An aspartate on a strand of the target stood out at this site, forming a salt bridge with the starting nanobody on a surface otherwise rich in amides and aliphatic side chains. The target was the N-6 adenine-specific DNA methylase YitW from Fructobacillus, possibly just one domain of it. Every structure and binding effect described here was computed, not measured.

Target sequence: MANQKEMQKKITTSLSRVIDPELKIDIVNLGLINQVTVQGNRAIVDLTLTTLGCPLTKILENDIRNQLLSLSEIQEVEVVLTWEPAWNRGRLSPYARIALGL

Starting nanobody: EVQLVESGGGLVQPGGSLRLSCAASGFDFDLSAMSWVRQAPGKGLEWVATILALNGGTDYVDSVKGRFTISRDNAKKSLYLQMNSLRAEDTAVYYCAKRDSYDPKYFSRGQGTLVTVSS

Backbone model:
């Protein structure tokens, strides 16, 4: 059986390579990922929208897809966009909070 | 199949504390944001708090900020809610919840655990 901790680490690492081009911080540290569901070889990424990232949604979706498809375990990626609950700074990692001067 | 089992509820005096637990199975807990929601007598469901899987970020409804702390233990597939400085208005059935992967307006939840705050 694949180790669930290993899959979580691979997904987190891959998504950490997706950088918000305005904020220059990755989307994991920004708290934009609500969840990832893995069903066989398909990953479903629940991406929250913020006023910070709204105009860049398609760029981020494409980056997410490309990063996850690089994993041998993943052959299909779906990105689902959500708005509730609204994004807030509590979602930021400690690193992202410092990087944004917050 | 998603299974969520809440525990830790009870009767407590105002100002008291309780810690709720939720045992989760049937999904990739390590990859899922988890939430607590509550339903006061005669009221609808109210979102209380969420904790993200990938970076541990948290979010709370304003009425519980500073009093409640959401946490998770991925090794145990468990979600917790530490409730301090409880007030009568915190009386509710508390549910552990996971957002549906395809339609985010829906959640899976357990049967709930009752918290009663009364003198």
């Amino acid at each position: 059986m694949a180790n669930q901790k290993e899959m979580q680490k691979k997904i987190t690492t891959s998504l950490s390579r997706v950088i918000d081009p305005e904020l220059k911080i990755d989307i994991v540290n920004l708290g934009l990922i609500n969840q990832v569901t893995v069903q066989g070889n398909r990953a479903i990424v629940d991406l929250t929208l913020t006023t910070l990232g709204c105009p860049l949604t398609k760029i981020l979706e494409n980056d997410i897809r490309n990063q996850l498809l690089s994993l041998s375990e993943i052959q299909e990626v779906e990105v689902v966009l959500t708005w509730e609950p609204a994004w807030n700074r509590g979602r930021l990692s400690p690193y992202a909070r410092i990087a944004l001067g917050l | 199949e998603v299974q969520l089992v809440e525990s830790g509820g009870g009767l407590v005096q105002p100002g008291g504390s309780l810690r709720l637990s939720c045992a989760a199975s049937g999904f990739d807990f390590d990859l899922s944001a988890m939430s607590w929601v509550r339903q006061a007598p005669g009221k609808g469901l109210e979102w209380v708090a969420t904790i993200l899987a990938l970076n541990g970020g948290t979010d709370y409804v304003d009425s519980v900020k500073g009093r409640f702390t959401i946490s998770r233990d991925n090794a145990k597939k468990s979600l917790y809610l530490q409730m301090n400085s409880l007030r009568a208005e915190d009386t509710a059935v508390y549910y552990c919840a996971k957002r549906d992967s395809y339609d985010p307006k829906y959640f899976s939840r357990g049967q709930g655990t009752l918290v009663t705050v009364s003198s």

Numbering runs sequentially along each chain, without an antibody scheme. All edits were in the binder, and each mutant was compared with the best design up to that point, called the reference.

The first mutant was Asp30Asn/Ala33His/Asn55Ser. In CDR1, Asp30 had rested on target Gln8 and Ala33 had paired backbones with target Asn34, while Asn55 in CDR2 had hydrogen-bonded to the target backbone at Val28 and Arg91. Judged against the reference, the edits diminished predicted binding. No reliable complex emerged; serine may have been too short for those bonds, or histidine too bulky.

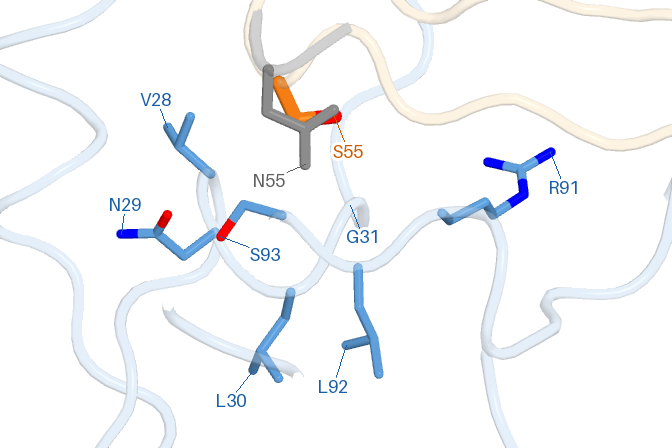
Asn55Ser overlaid on the reference pose near target Val28 and Arg91, with the old side chain gray, the new one orange and target residues blue. Here and below, any dashes link polar atoms that lie close in one sampled model; a bond that most other predictions lack is treated as absent in the text.

Leu54Glu changed a CDR2 leucine that had lain against target Val28 and Ile33. It appeared detrimental to predicted binding. The nanobody could not be placed with confidence, plausibly because a carboxylate is costly to bury among aliphatic side chains.

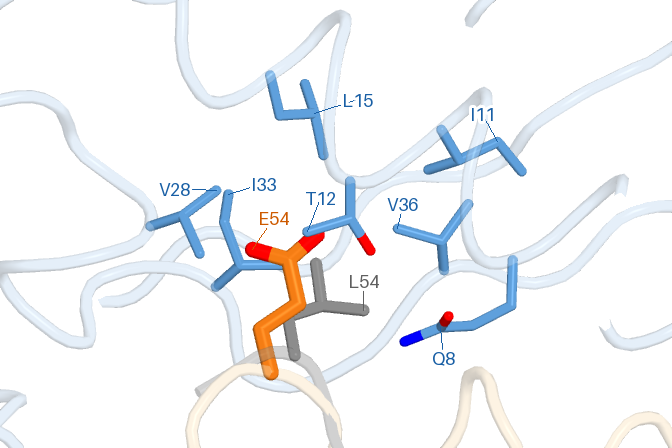
Leu54Glu overlaid on the reference pose near target Val28 and Ile33.

Asp28Tyr/Leu54Asp/Asp59Glu replaced the same leucine, along with Asp28 in CDR1, which had grazed target Gln4 and Val38, and Asp59 in CDR2, which had hydrogen-bonded to target Asn88. With these in place, modelled binding was weaker than for the reference. The pose was uncertain, and an acid at position 54 was again a suspect.

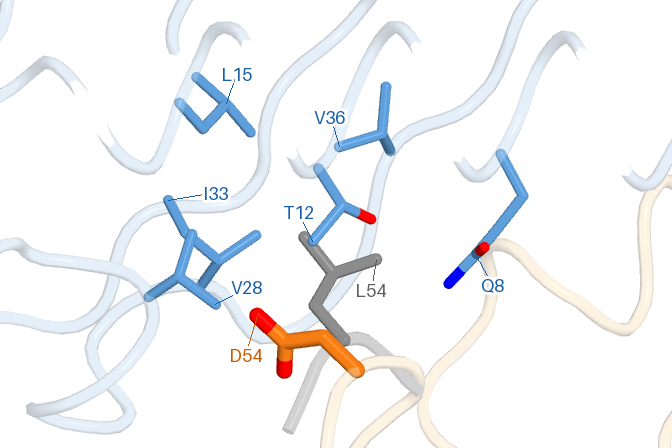
Leu54Asp overlaid on the reference pose near target Val28, Ile33 and Val36.

Leu54Phe/Asp59Leu/Tyr102Asn revisited both CDR2 positions and changed Tyr102 in CDR3, which had touched target Gln39 and Ile44. The prediction was a large improvement, and this became the reference. Phe54 spread across target Gln8, Ile11, Thr12, Ile33, Gln35 and Val36, Leu59 lay along target Pro85, Asn88, Gly90 and Arg91, and Asn102 kept a hydrogen bond to target Gln39. Broader nonpolar packing probably helped, though no edit was tested alone.

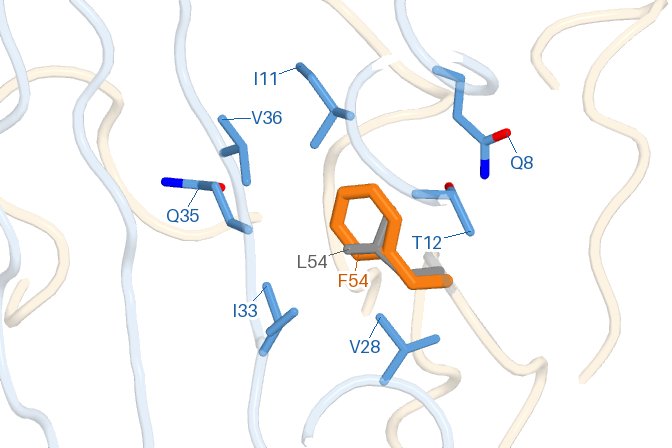
Leu54Phe among target Gln8, Ile11, Thr12, Ile33 and Val36.

In Ser32Leu/Leu52Phe/Ser101Gly, the old leucine had sat against target Gly31 and Arg91, and both serines had skimmed the strand around target Gln35. This mutant was expected to bind far more weakly than the reference. Phe52 shifted toward target Asn34 and Pro85, and Leu32 and Gly101 engaged target Gln35, but binder Ala33 lost its backbone bond to target Asn34. The added bulk may have pried CDR1 off the strand.

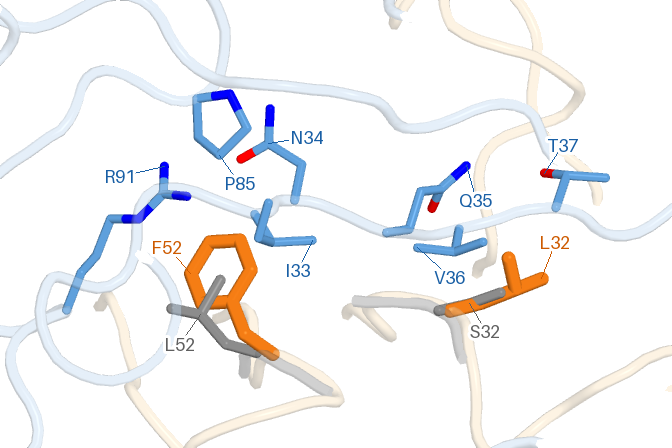
Leu52Phe and Ser32Leu near target Asn34, Gln35, Pro85 and Arg91.

Leu31Tyr/Ala33Arg/Arg99Met altered CDR1 residues that had paired backbones with target Val36 and Asn34, plus the CDR3 arginine that had formed the salt bridge with target Asp46. The computed verdict was a badly impaired binder. No dependable pose was found, which could reflect crowding at the strand, loss of the salt bridge, or both.

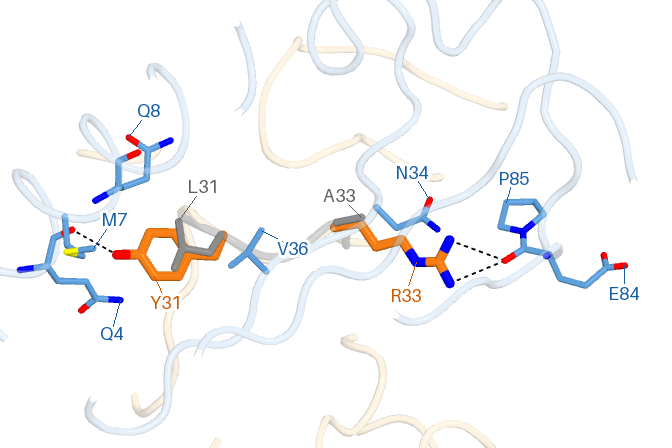
Leu31Tyr and Ala33Arg near target Gln8, Asn34 and Val36.

Leu52Tyr changed only the leucine beside target Gly31 and Arg91. Relative to the reference, it greatly diminished predicted binding. The complex was too uncertain to read, but the result suggested little room for a ring here, in line with the earlier phenylalanine.

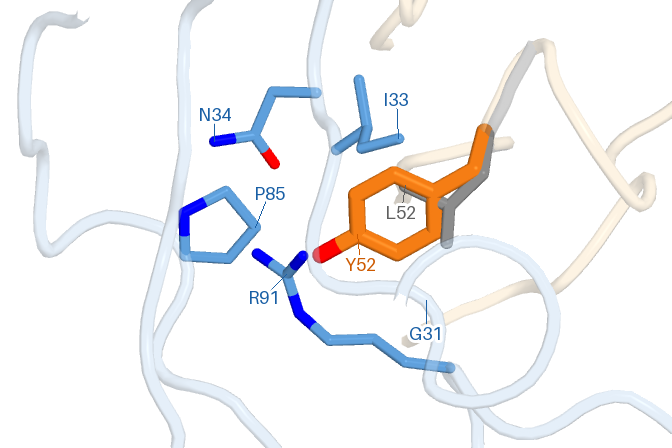
Leu52Tyr overlaid on the reference pose near target Gly31, Asn34 and Arg91.

Next came Leu59Asp/Ser101Gly/Pro104Arg. Leu59 had covered the target patch around Pro85, Ser101 had made only glancing contact, and Pro104 in CDR3 had leaned on target Asp46 and Val80. The combination appeared highly detrimental to modelled binding. Asp59 held only target Asn88, Gly101 stayed marginal, and Arg104 reached target Leu81 and Thr82. Losing the leucine's packing may have contributed, as may looser packing of binder Arg99.

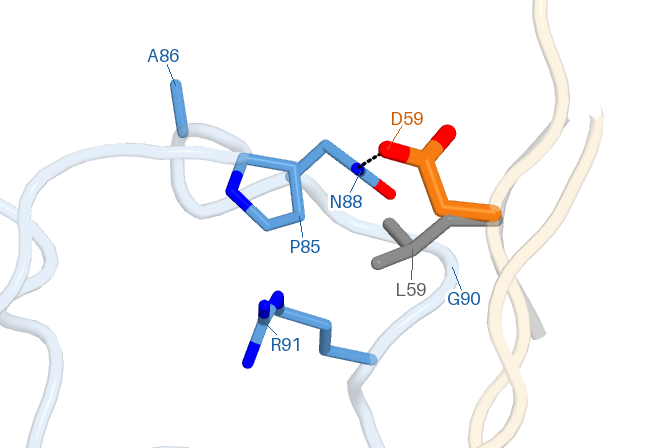
Leu59Asp near target Pro85, Asn88 and Arg91.

Asp30Phe replaced the CDR1 aspartate resting on target Gln8. With it in place, predicted binding was stronger, and the edit was carried forward. Phe30 lay on the same glutamine, and binder Asp28 gained hydrogen bonds to target Gln4 and Gln8, although some backbone bonds elsewhere were lost. A ring probably covered this helix face better than a small acid.

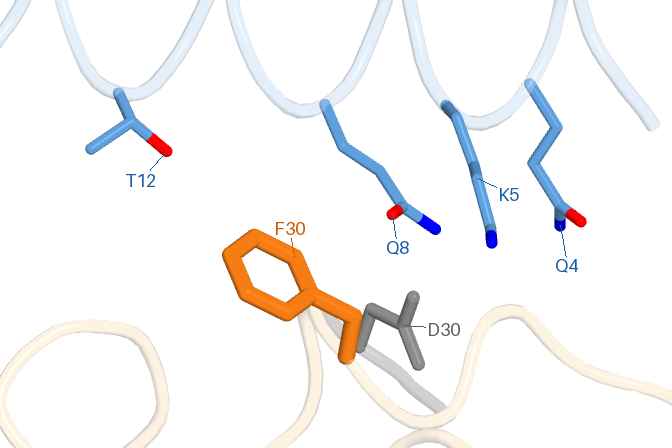
Asp30Phe beside target Gln4, Lys5 and Gln8.

In Leu31Val/Thr50Met/Gly57Val, Leu31 had contacted target Gln8 and Val36, while Thr50 had brushed target Pro85, and Gly57 target Gly90 and Arg91. The mutant was predicted to bind much more weakly than the reference. Val31 still touched target Gln8, and Met50 and Val57 settled on target Pro85 and Arg91, but binder Asp28 and Leu52 lost contacts. The new bulk perhaps displaced the loops.

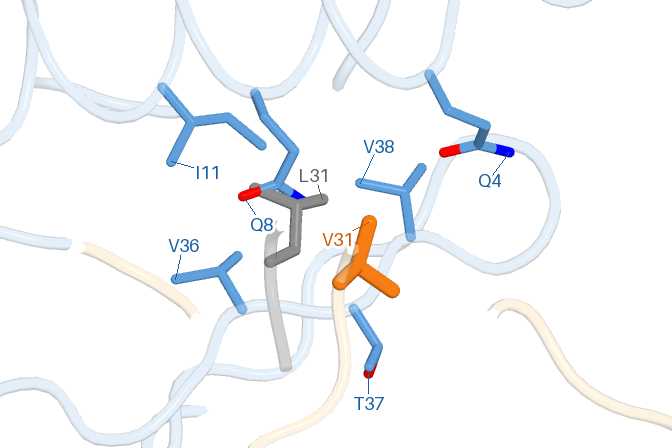
Leu31Val near target Gln8, Ile11 and Val36.

Asp28Gln lengthened and neutralized the side chain that had hydrogen-bonded to target Gln4 and Gln8. In the model, this was a regression from the reference. Gln28 turned to target Val38, and binder Ala33 and Ala53 lost backbone bonds to target Gln35 and Asn34. The longer reach may have shifted the nanobody along the strand.

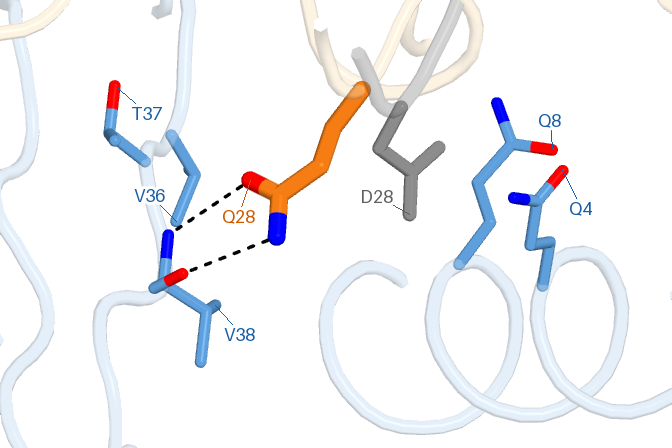
Asp28Gln near target Gln4, Gln8 and Val38.

Gly57Tyr/Arg99Gln/Ser101Leu changed the glycine near target Gly90, the arginine bonded to target Asp46, Thr82 and Glu84, and a serine then hydrogen-bonded to target Thr37. The predicted verdict was a severely impaired binder. It had no trustworthy pose, and the missing salt bridge was one plausible cause.

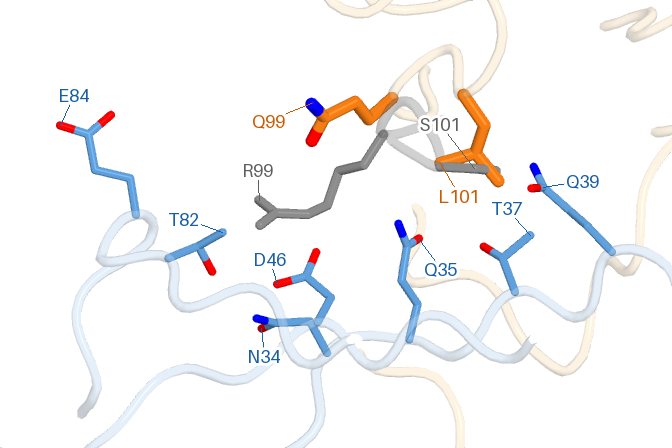
Arg99Gln and Ser101Leu overlaid on the reference pose near target Thr37, Asp46 and Glu84.

Phe30Asp/Leu59Asp/Asn102Tyr restored starting residues where Phe30 had touched target Gln8, Leu59 had covered target Pro85 and Arg91, and Asn102 had hovered near target Ile44. Set against the reference, it sharply diminished computed binding. Tyr102 met target Ile44 and Val80, and Asp30 met target Gln4 and Gln8, but Asp59 reached only target Asn88, and framework Trp47 came off target Pro85. The acids probably cost more than any gain from tyrosine.

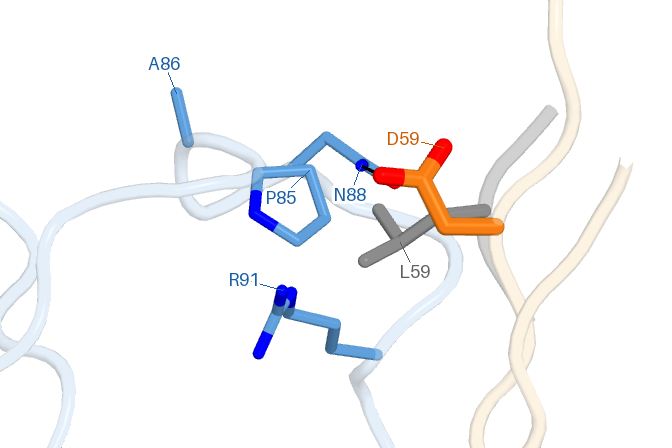
Leu59Asp beside target Pro85, Ala86, Asn88 and Arg91.

Phe30His swapped the ring on target Gln8 for a smaller, polar one. It appeared detrimental to predicted binding. His30 hydrogen-bonded to target Gln4 and touched target Lys5 and Gln8, while binder Asp28 let go of target Gln8. The contacts did not clearly explain the loss, though hydrophobicity may have mattered.

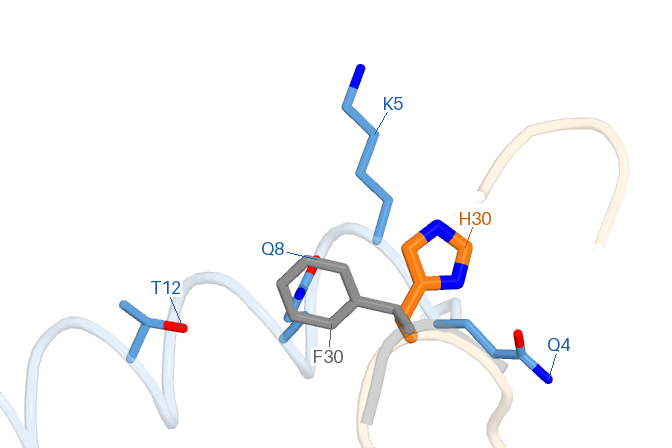
Phe30His beside target Gln4, Lys5 and Gln8.

Arg99Thr changed just the arginine linking target Asp46, Thr82 and the Glu84 backbone. With threonine in place, modelled binding was far weaker than for the reference. No convincing complex formed, presumably because a short, neutral side chain could neither reach those partners nor pair with the acid.

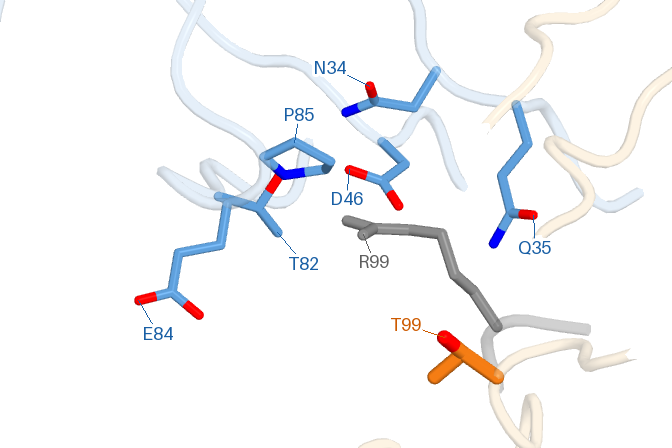
Arg99Thr overlaid on the reference pose near target Asp46, Thr82 and Glu84.

In Asp28Asn/Leu52Ile/Asn102Tyr, Asp28 had bonded to target Gln4 and Gln8, Leu52 had touched target Gly31, Asn34 and Arg91, and Asn102 had scarcely reached the target. The prediction was an improvement, and this became the reference. Asn28 rested on target Gln4, Ile52 kept target Gly31 and Asn34, and Tyr102 lay across target Ile44 and Val80 while hydrogen-bonding to target Glu78. Binder Phe30 also spread onto target Gln4 and Lys5. The tyrosine's reach was a plausible contributor, but the credit belonged to the set.

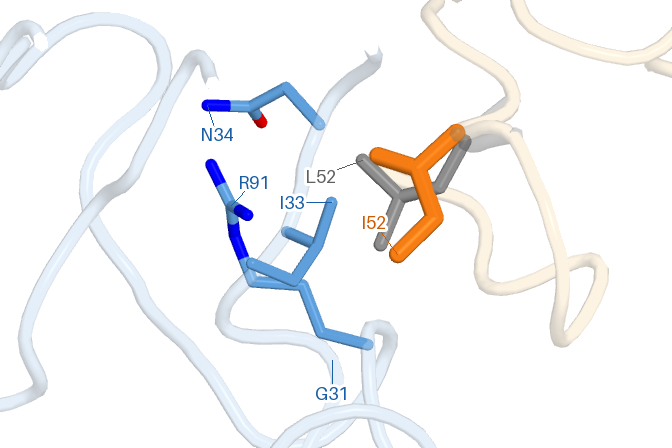
Leu52Ile near target Gly31, Ile33, Asn34 and Arg91.

Thr50Val/Thr58Leu/Leu59Gln followed. Thr50 had brushed target Pro85, Thr58 had paired backbones with target Gly90, and Leu59 had covered target Pro85 and Arg91. The mutant was expected to bind far more weakly than the reference. Val50 and Leu58 behaved like their predecessors and Gln59 added hydrogen bonds to target Ala86 and Arg91, yet binder Phe30 lost target Gln4 and Lys5. The new bonds may not have repaid the cost of burying an amide.

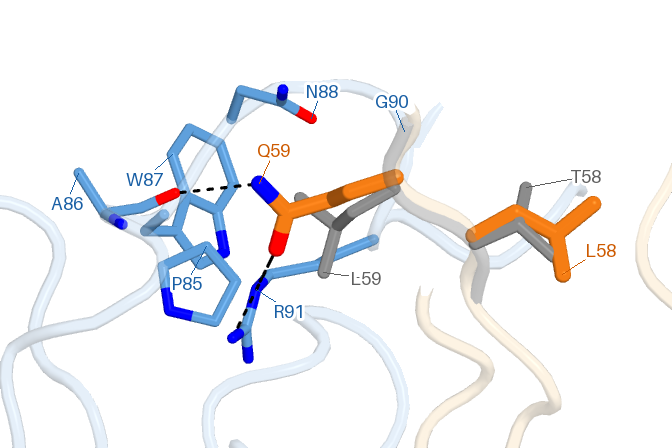
Leu59Gln and Thr58Leu near target Pro85, Ala86, Gly90 and Arg91.

Asn28Asp/Ile52Val/Tyr102Val changed the residues lying, respectively, on target Gln4, on target Gly31 and Asn34, and on target Ile44, Glu78 and Val80. The computed verdict was a greatly impaired binder. Asp28 regained its hydrogen bonds to target Gln4 and Gln8, but both valines hardly reached the target, suggesting they were too short.

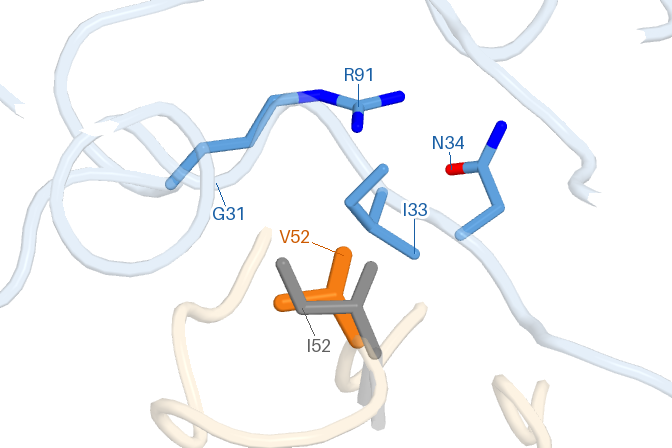
Ile52Val near target Gly31, Ile33, Asn34 and Arg91.

The best design overall was Asp28Asn/Asp30Phe/Leu52Ile/Leu54Phe/Asp59Leu, with position 102 back at its original tyrosine. It had a confidently modelled interface and was predicted to bind far better than the start.

Final nanobody: EVQLVESGGGLVQPGGSLRLSCAASGFNFFLSAMSWVRQAPGKGLEWVATIIAFNGGTLYVDSVKGRFTISRDNAKKSLYLQMNSLRAEDTAVYYCAKRDSYDPKYFSRGQGTLVTVSS

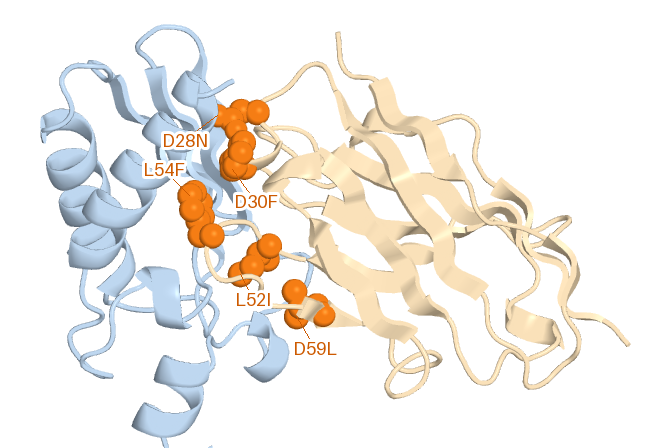
The whole final complex, with the target pale blue, the binder pale orange and side chains that differ from the start as orange spheres.

Taken together, the predictions favored hydrophobic packing around a polar anchor. That anchor was binder Arg99, long and positive enough to pair with target Asp46 and reach target Thr82 and Glu84. Phenylalanine suited binder position 30, on the helix carrying target Gln8, better than aspartate or histidine. Combined edits also pointed to phenylalanine at 54 between that helix and the neighboring strand, leucine at 59 over target Pro85 and Arg91, isoleucine or leucine at 52, and, more tentatively, tyrosine at 102 across target Ile44 and Val80. Position 28 accommodated a short polar side chain, asparagine or aspartate.

The predictions disfavored replacing Arg99, putting an acid at 54, tyrosine at 52 or glutamine at 28. Mutants with polar replacements at 59, phenylalanine or valine at 52, or extra bulk at 31 to 33 or 57 also fared poorly, though always alongside other edits. The favored design kept backbone hydrogen bonds along target Asn34 to Val36 and at target Gly90, and extra side-chain hydrogen bonds were no guarantee of better predicted binding.